Shaping a nanobody against a Bradyrhizobium DUF309 protein

The surface covered by the nanobody was a helical face of a DUF309 domain-containing protein from Bradyrhizobium. It offered an exposed tryptophan, several glutamates, a few aliphatic and amide side chains, and a pair of arginines. All structures and outcomes described here came from a structural model and are plausible predictions that no experiment has checked.

Target sequence: MEGLRGPLPHLRYGLALNDRGYFWESQEVLEAVWAAAPQGGRERILLRACIQIANANLRLRMQKAHSAARLFGDALGELRSLTSRKAAPAGDGFVESFPIPALTALLQAKLGRPQLSKADWIAISAIVRS

Starting nanobody: QVQLQESGGGLVQAGGSLRLSCTVSGRDFSIGTMGWFRQAAGKGREFVAAMGPLLGRTYHTDSVKGRFTISKDSAKNTMYLQMNSLKPEDTAVYYCAHRLSVLDATKPEEYENWGQGTQVTVSS

Folding the sequences together gives this model.
Amino acid sequence: MEGLRGPLPHLRYGLALNDRGYFWESQEVLEAVWAAAPQGGRERILLRACIQIANANLRLRMQKAHSAARLFGDALGELRSLTSRKAAPAGDGFVESFPIPALTALLQAKLGRPQLSKADWIAISAIVRS
Amino acid sequence: QVQLQESGGGLVQAGGSLRLSCTVSGRDFSIGTMGWFRQAAGKGREFVAAMGPLLGRTYHTDSVKGRFTISKDSAKNTMYLQMNSLKPEDTAVYYCAHRLSVLDATKPEEYENWGQGTQVTVSS
Repeated sequence: MEGLRGPLPHLRYGLALNDRGYFWESQEVLEAVWAAAPQGGRERILLRACIQIANANLRLRMQKAHSAARLFGDALGELRSLTSRKAAPAGDGFVESFPIPALTALLQAKLGRPQLSKADWIAISAIVRS
Repeated sequence: QVQLQESGGGLVQAGGSLRLSCTVSGRDFSIGTMGWFRQAAGKGREFVAAMGPLLGRTYHTDSVKGRFTISKDSAKNTMYLQMNSLKPEDTAVYYCAHRLSVLDATKPEEYENWGQGTQVTVSS
């Protein structure tokens, strides 16, 4: 039986909430993980991007496509700034194993569409698992 | 759409207390971040306090920390600002505001819905 310790189980839970359509609740859980992460670390940048994606998914459900596109763009900017930063010498936990290129490509594809719709929400946990 | 209405403002002597209320229409109260801002004559809107996400975390600007307490009663769809030890510098129109994000709670430009405001006047 695996014990749930540190931030990784809460990260997985927050991402799973998003993928099950609990977009606001996902933001709440991920913000808690964000608050516990090292200040100035790559973890906070990644978590902020995930929160912005969950918020964009909420906006798409509410048929606020322009707000969602802005949030996807913000998340893309965060991920791009992340790839220009170096990992801490002791490593930065879940960031090193996170599929940042895949999520970046998906955000770019969504932003390339002329108009986002409800169907364009992003399932983050599925990307992480693959 | 979220609709907000403030109440509880008024005239009070320095050192006194007031409790402001912000009643929220609809089910959007359980979704989003709520905050209090104030605007003194001739100035921009200043962050006062906000309620964070599920963990009950609150944020207060330094000048009100220890004197003002933000809270909510979800059953009544109402947010409160308890203001104690009031000073003349606290004189302003107080606004409640709502946003659909957990991040950047202190920036007024990030809030999507605003009440019409309630005047608080603190005399010396």

Residues are numbered sequentially along each chain, without an antibody numbering scheme. At the start, the binder's I31 in CDR1 lay against target W24, and its L54 in CDR2 against target E28. CDR3 supplied the rest: L100, V102 and L103 packed along the helices, while D104 and E112 formed salt bridges with target R48 and R59, respectively. Each round made one or more swaps in the template, the best binder up to that point.

Round 1 combined L54->S in CDR2 with L100->Y and S101->E in CDR3, and the variant scored far below the template. Binder L54 had covered target E28, while L100 had rested on M62 and hydrogen-bonded through its backbone to N55 and R59. The variant had no reliable pose, and the blame could not be divided among the swaps.

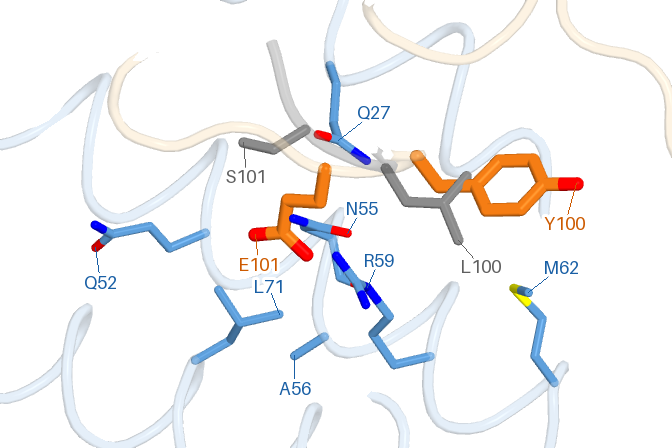
L100->Y and S101->E laid onto the earlier pose near target Q27, N55, R59 and M62, with old side chains gray, new ones orange and target residues blue. Throughout, dashed lines are the polar contacts of just the one model drawn; the text follows the consensus of the predictions, so the two can differ.

In round 2, G32->S in CDR1 was predicted to impair binding severely. The glycine had only grazed target W24, yet with serine the model could not place the binder with confidence. Perhaps there was no room for a side chain, or the loop needed a backbone shape that glycine adopts most easily.

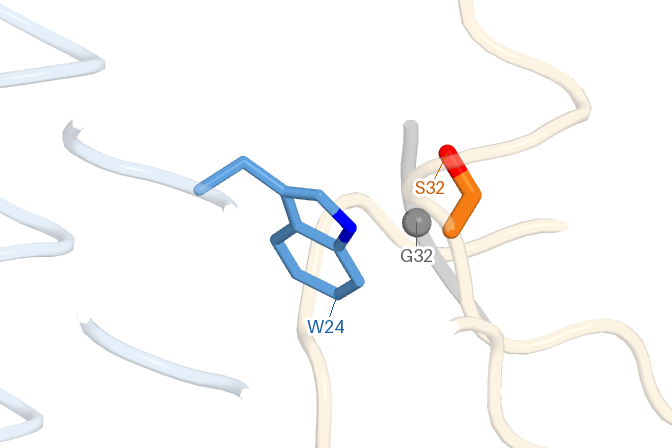
G32->S laid onto the earlier pose beside target W24.

Round 3 tried L103->V in CDR3, which ranked lower. Leucine had packed against target R48 and I51, and valine left the pose uncertain. Being shorter and branched next to the backbone, it probably could not reach the same nonpolar surface.

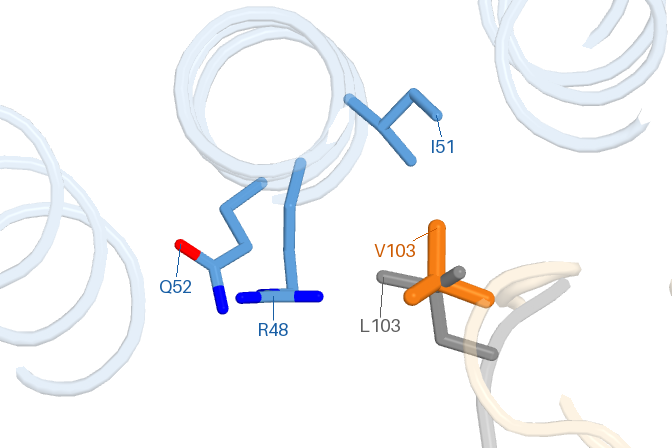
L103->V with target R48, I51 and Q52.

The swap in round 4, L54->V, was predicted to be tolerated, with no real gain. Valine still lay against target E28, though the backbone hydrogen bond to it was gone. Elsewhere, binder L100 reached target L58 and binder D104 lost its salt bridge to R48. The changes may have offset one another, and leucine was kept.

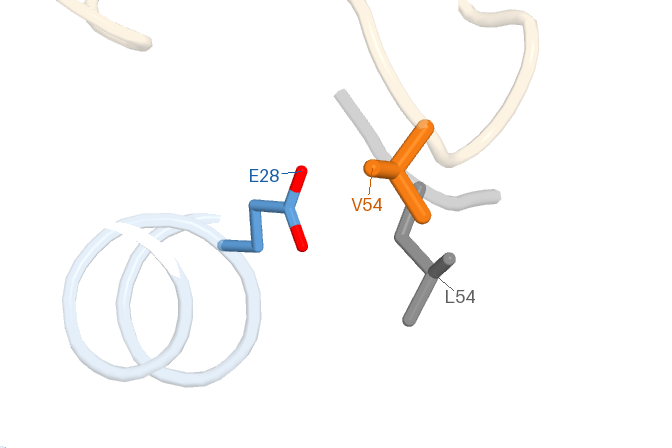
L54->V with target E28.

Round 5 made G32->L, and it ranked far lower. The light touch on target W24 gave way to an unsettled pose. Since both a small polar residue and a larger hydrophobic one had fared badly here, the likely problem was having a side chain at all.

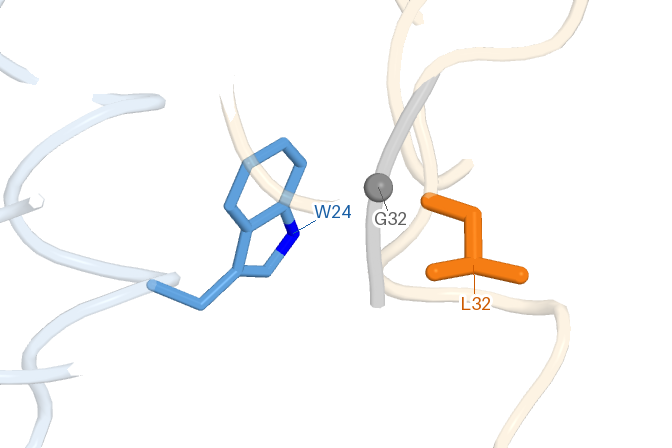
G32->L laid onto the earlier pose beside target W24.

In round 6, E110->K in CDR3 scored above the template and was carried forward. Neither residue made a lasting contact with the target, although binder V102 now also packed against target I51. The contacts did not explain the gain. Reversing the charge may have shifted the loop or eased its approach to the target's glutamates.

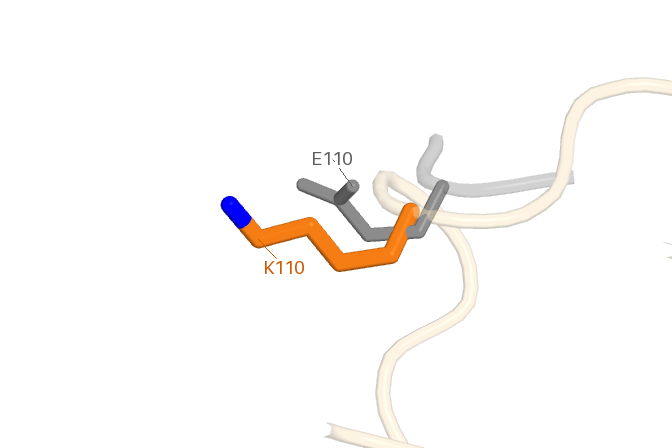
E110->K, with no target residue near enough to be drawn.

Round 7 brought together G32->D in CDR1 with P53->Q and L54->H in CDR2, a set predicted to be highly damaging. In the template, binder P53 lay on target W24 and L54 on E28; the variant found no dependable pose. Losing G32 might have been enough, given the earlier swaps there, so little was learned about the other two.

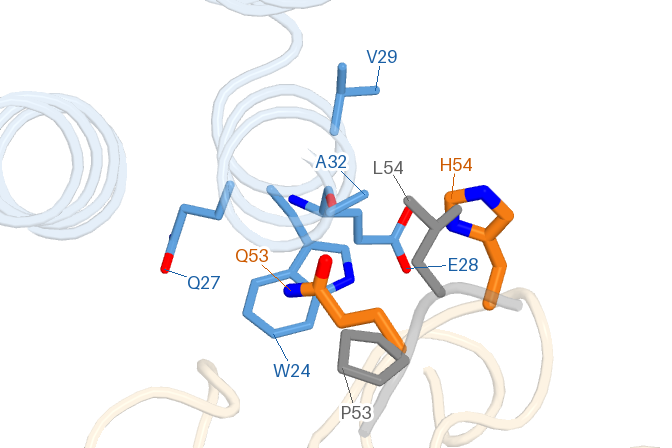
P53->Q and L54->H laid onto the earlier pose near target W24, Q27 and E28.

Round 8 tested P53->I, which was predicted to improve binding and entered the template. Proline had packed on target W24, whereas isoleucine merely brushed E28. Its neighbors gained, however: binder L54 met W24, and binder R57 met target A32. Removing proline's backbone constraint may have let CDR2 settle more closely on the helix.

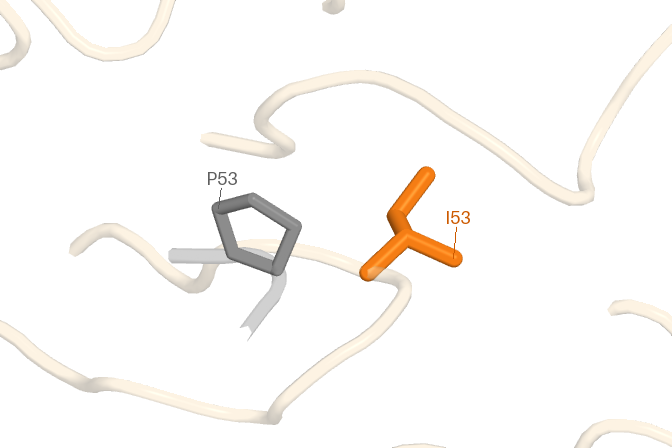
P53->I with the old binder laid onto the new pose and no target residue near enough to be drawn.

In round 9, the CDR2 swaps L54->T, L55->P and G56->D were predicted to destabilize the complex greatly. Both leucines had made backbone hydrogen bonds to target E28, and both bonds vanished. Binder T54 kept little of leucine's packing on target W24 and E25, P55 still lay against E28, and D56 made no stable contact. Binder R57 also left target A32, and V102 lost its backbone bond to Q27. Proline has no amide hydrogen to donate, and aspartate could repel E28, but neither effect was tested alone.

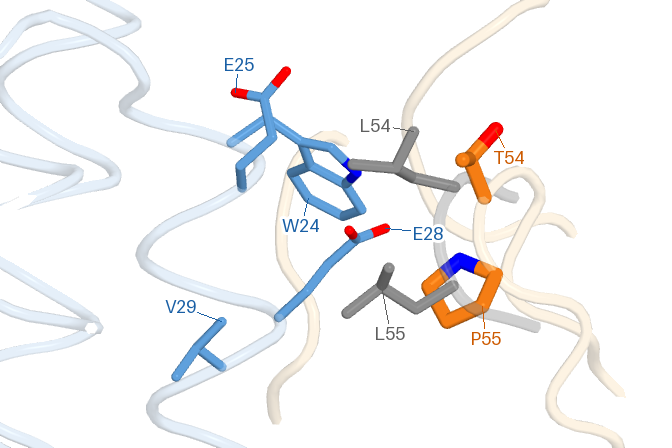
L54->T and L55->P with target W24, E25, E28 and V29.

Round 10 combined G32->D, Y59->L in CDR2, and S101->R, and scored far below the template. Binder Y59 had packed on target E31 and hydrogen-bonded to it, a bond that a leucine side chain cannot make. With no trustworthy pose, and G32 again replaced, the cause remained open.

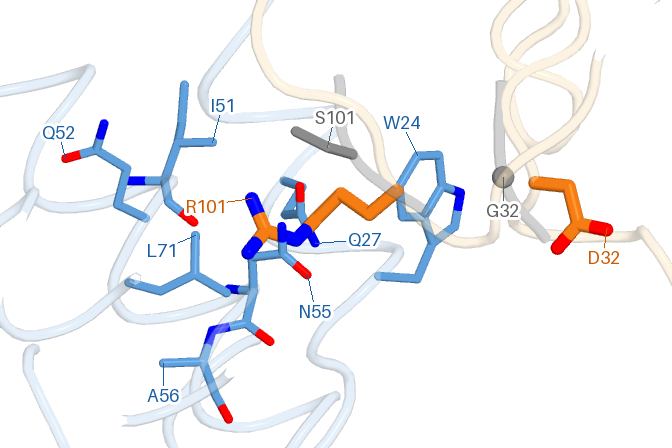
S101->R and G32->D laid onto the earlier pose near target W24, Q27, Q52 and N55.

Round 11 made Y59->R, which ranked higher and was retained. The tyrosine's hydrogen bond and packing were exchanged for a salt bridge with the same target residue, E31. A long, positively charged side chain appeared to suit this acidic spot.

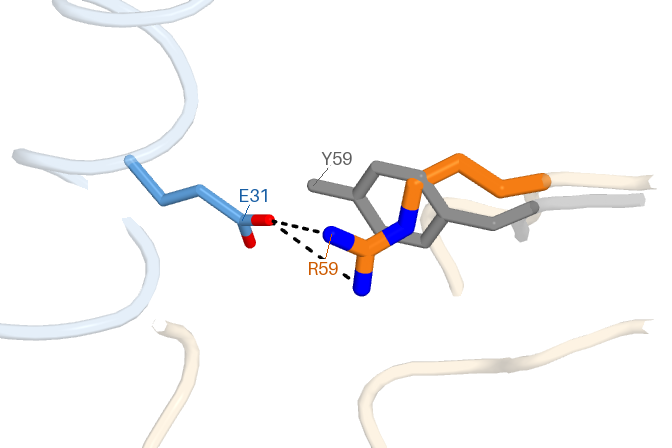
Binder Y59->R with target E31.

In round 12, D28->F in CDR1, with L100->F and A105->I in CDR3, was predicted to be advantageous, and all three joined the template. Binder D28 had made no regular contact, but F28 lay against target M62. Binder F100 kept leucine's packing on target R59 and M62 and its backbone bond to N55, adding packing on L58 and a backbone bond to Q27. Position 105 stayed clear of the target, and the salt bridge from binder R59 to target E31 was lost. Fuller coverage of the nonpolar patch was a plausible reason for the gain, though no swap could be credited individually.

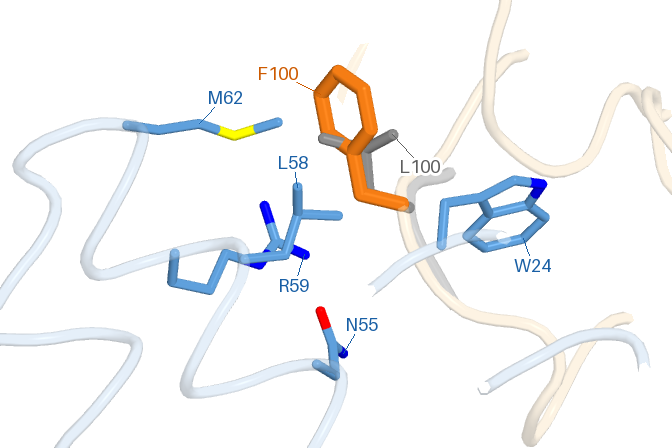
L100->F with target W24, N55, L58, R59 and M62.

Round 13 introduced L54->P, L55->G and, in CDR3, V102->F; the variant ranked far lower. Binder V102 had nestled among target W24, Q27, E28, E31 and I51, while the leucines held E28. No convincing pose remained. A bulky ring might have overfilled valine's site, or the altered CDR2 might have lost its shape.

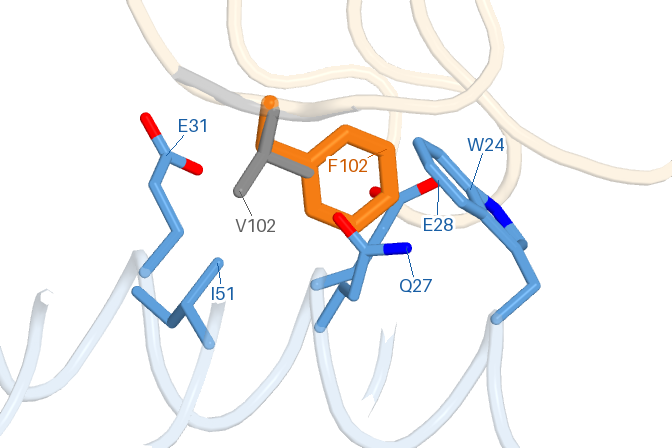
V102->F laid onto the earlier pose among target W24, Q27, E28, E31 and I51.

In round 14, G52->S in CDR2 scored below the template. Glycine had scarcely met target E28, whereas serine packed against it and formed a hydrogen bond. Yet binder F28 left target M62, I31 left L58, and F100 lost its backbone bond to N55. The local gain seemed to come at the cost of moving the binder off its other contacts.

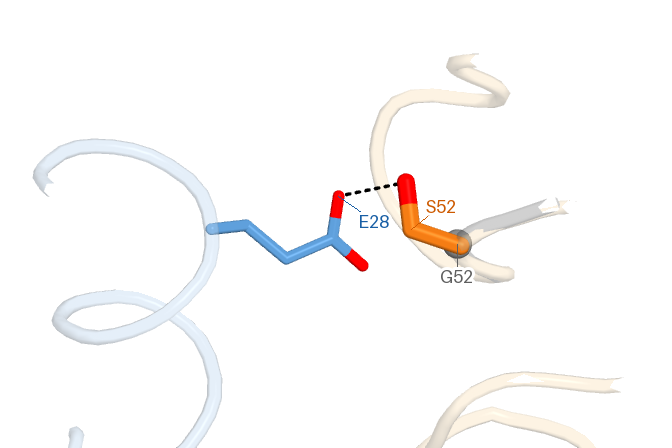
G52->S with target E28.

Round 15 applied L54->I, L55->V and S101->N, which together were predicted to impair binding. Both CDR2 replacements kept their backbone bonds to target E28, and binder G56 added another. Serine had only skimmed target W24, Q27 and N55, while N101 hydrogen-bonded to Q52. However, binder F100 lost its bond to target Q27, L103 its packing on Q52, and D104 its salt bridge to R48. These losses suggested a displaced CDR3, without establishing which swap was responsible.

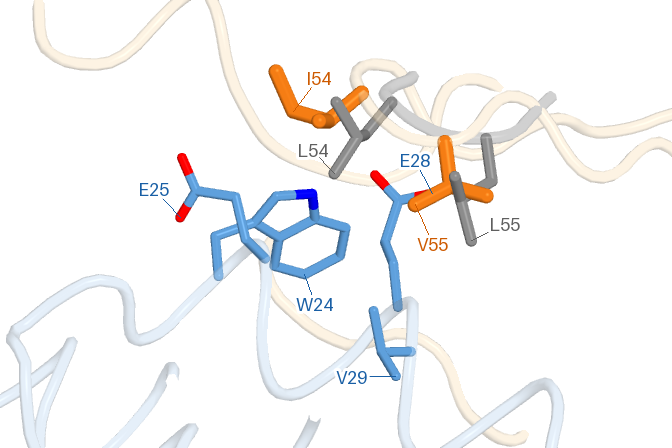
L54->I and L55->V with target W24, E25, E28 and V29.

Round 16 tried R57->N in CDR2, and it ranked lower. The arginine had lain along target E31 and formed a salt bridge with it, but asparagine held no contact. It probably lacked both the reach and the charge to engage that glutamate.

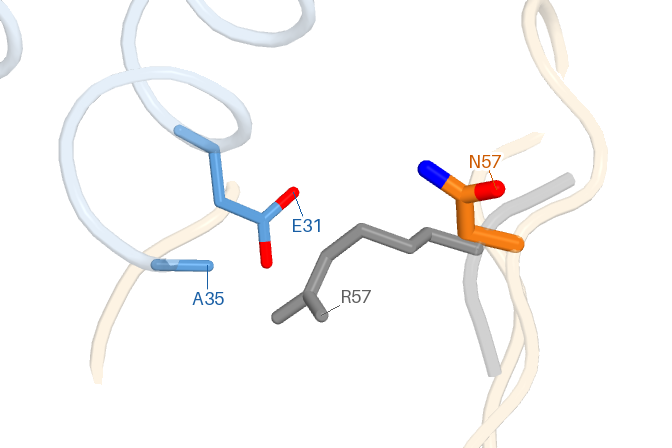
R57->N with target E31 and A35.

In round 17, L103->G was predicted to destabilize the complex severely. Leucine had covered target R48, I51 and Q52, and without it the binder had no well-defined placement. Removing the side chain cost more than shortening it to valine had, consistent with a need for nonpolar bulk and reach.

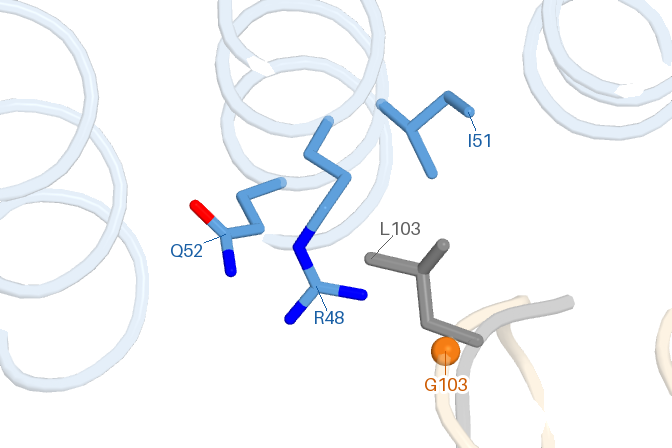
L103->G laid onto the earlier pose near target R48, I51 and Q52.

Round 18 made S101->V, which scored far below the template. Despite serine's faint contacts with target W24, Q27 and N55, valine left the model unsure of the pose. Glutamate, arginine and asparagine had also appeared here only in lower-ranking variants, although alongside other swaps. The position may have been too confined for a larger side chain.

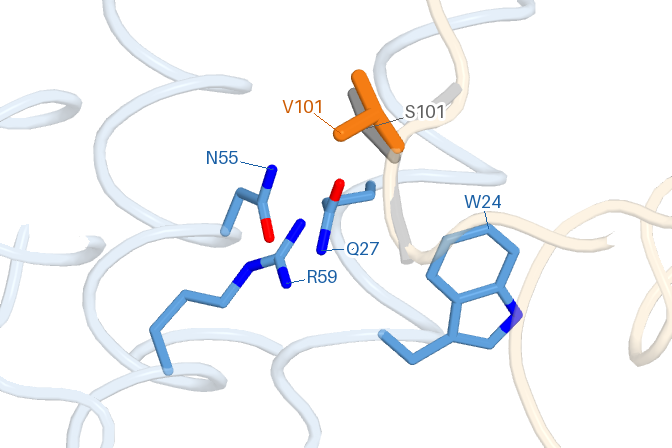
S101->V with target W24, Q27, N55 and R59.

The best design overall was the template from round 12, carrying D28->F, P53->I, Y59->R, L100->F, A105->I and E110->K. It ranked far higher than the starting nanobody, and its interface was predicted with confidence.

Final nanobody: QVQLQESGGGLVQAGGSLRLSCTVSGRFFSIGTMGWFRQAAGKGREFVAAMGILLGRTRHTDSVKGRFTISKDSAKNTMYLQMNSLKPEDTAVYYCAHRFSVLDITKPEKYENWGQGTQVTVSS

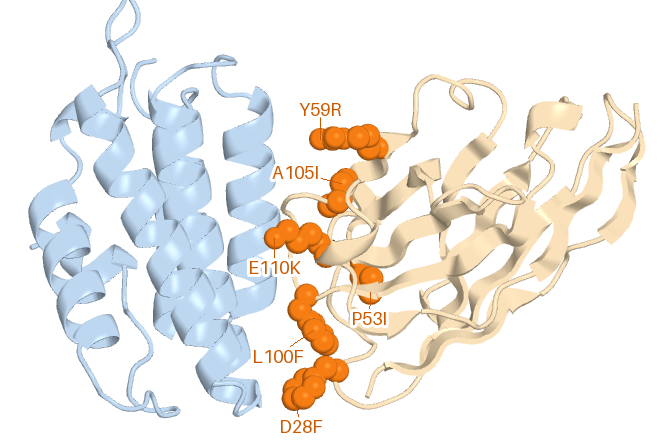
The whole final complex, with the target pale blue, the binder pale orange and side chains that differ from the start as orange spheres.

On this target, the predictions favored a hydrophobic CDR3 framed by complementary charges. Binder V102 sat centrally between target W24 and I51, and L103 supplied the reach to cover R48, I51 and Q52. Binder F100, flanked by F28 and I31, covered the target's L58 and M62 patch. In CDR2, aliphatic residues at 53 to 55 offered backbone hydrogen bonds to target E28. Arginine was preferred at binder 57, facing target E31, and at 59, although that second salt bridge did not persist. Binder D104 and E112 paired with target R48 and R59, and lysine was favored at 110 without touching the target.

The predictions argued against shortening binder L103, replacing R57 with a short neutral residue, or rebuilding the CDR2 tip with proline among the changes. They also favored leaving G32, G52 and S101 small: these binder residues hardly touched the target, yet every variant that enlarged one of them ranked lower, even when it gained a hydrogen bond.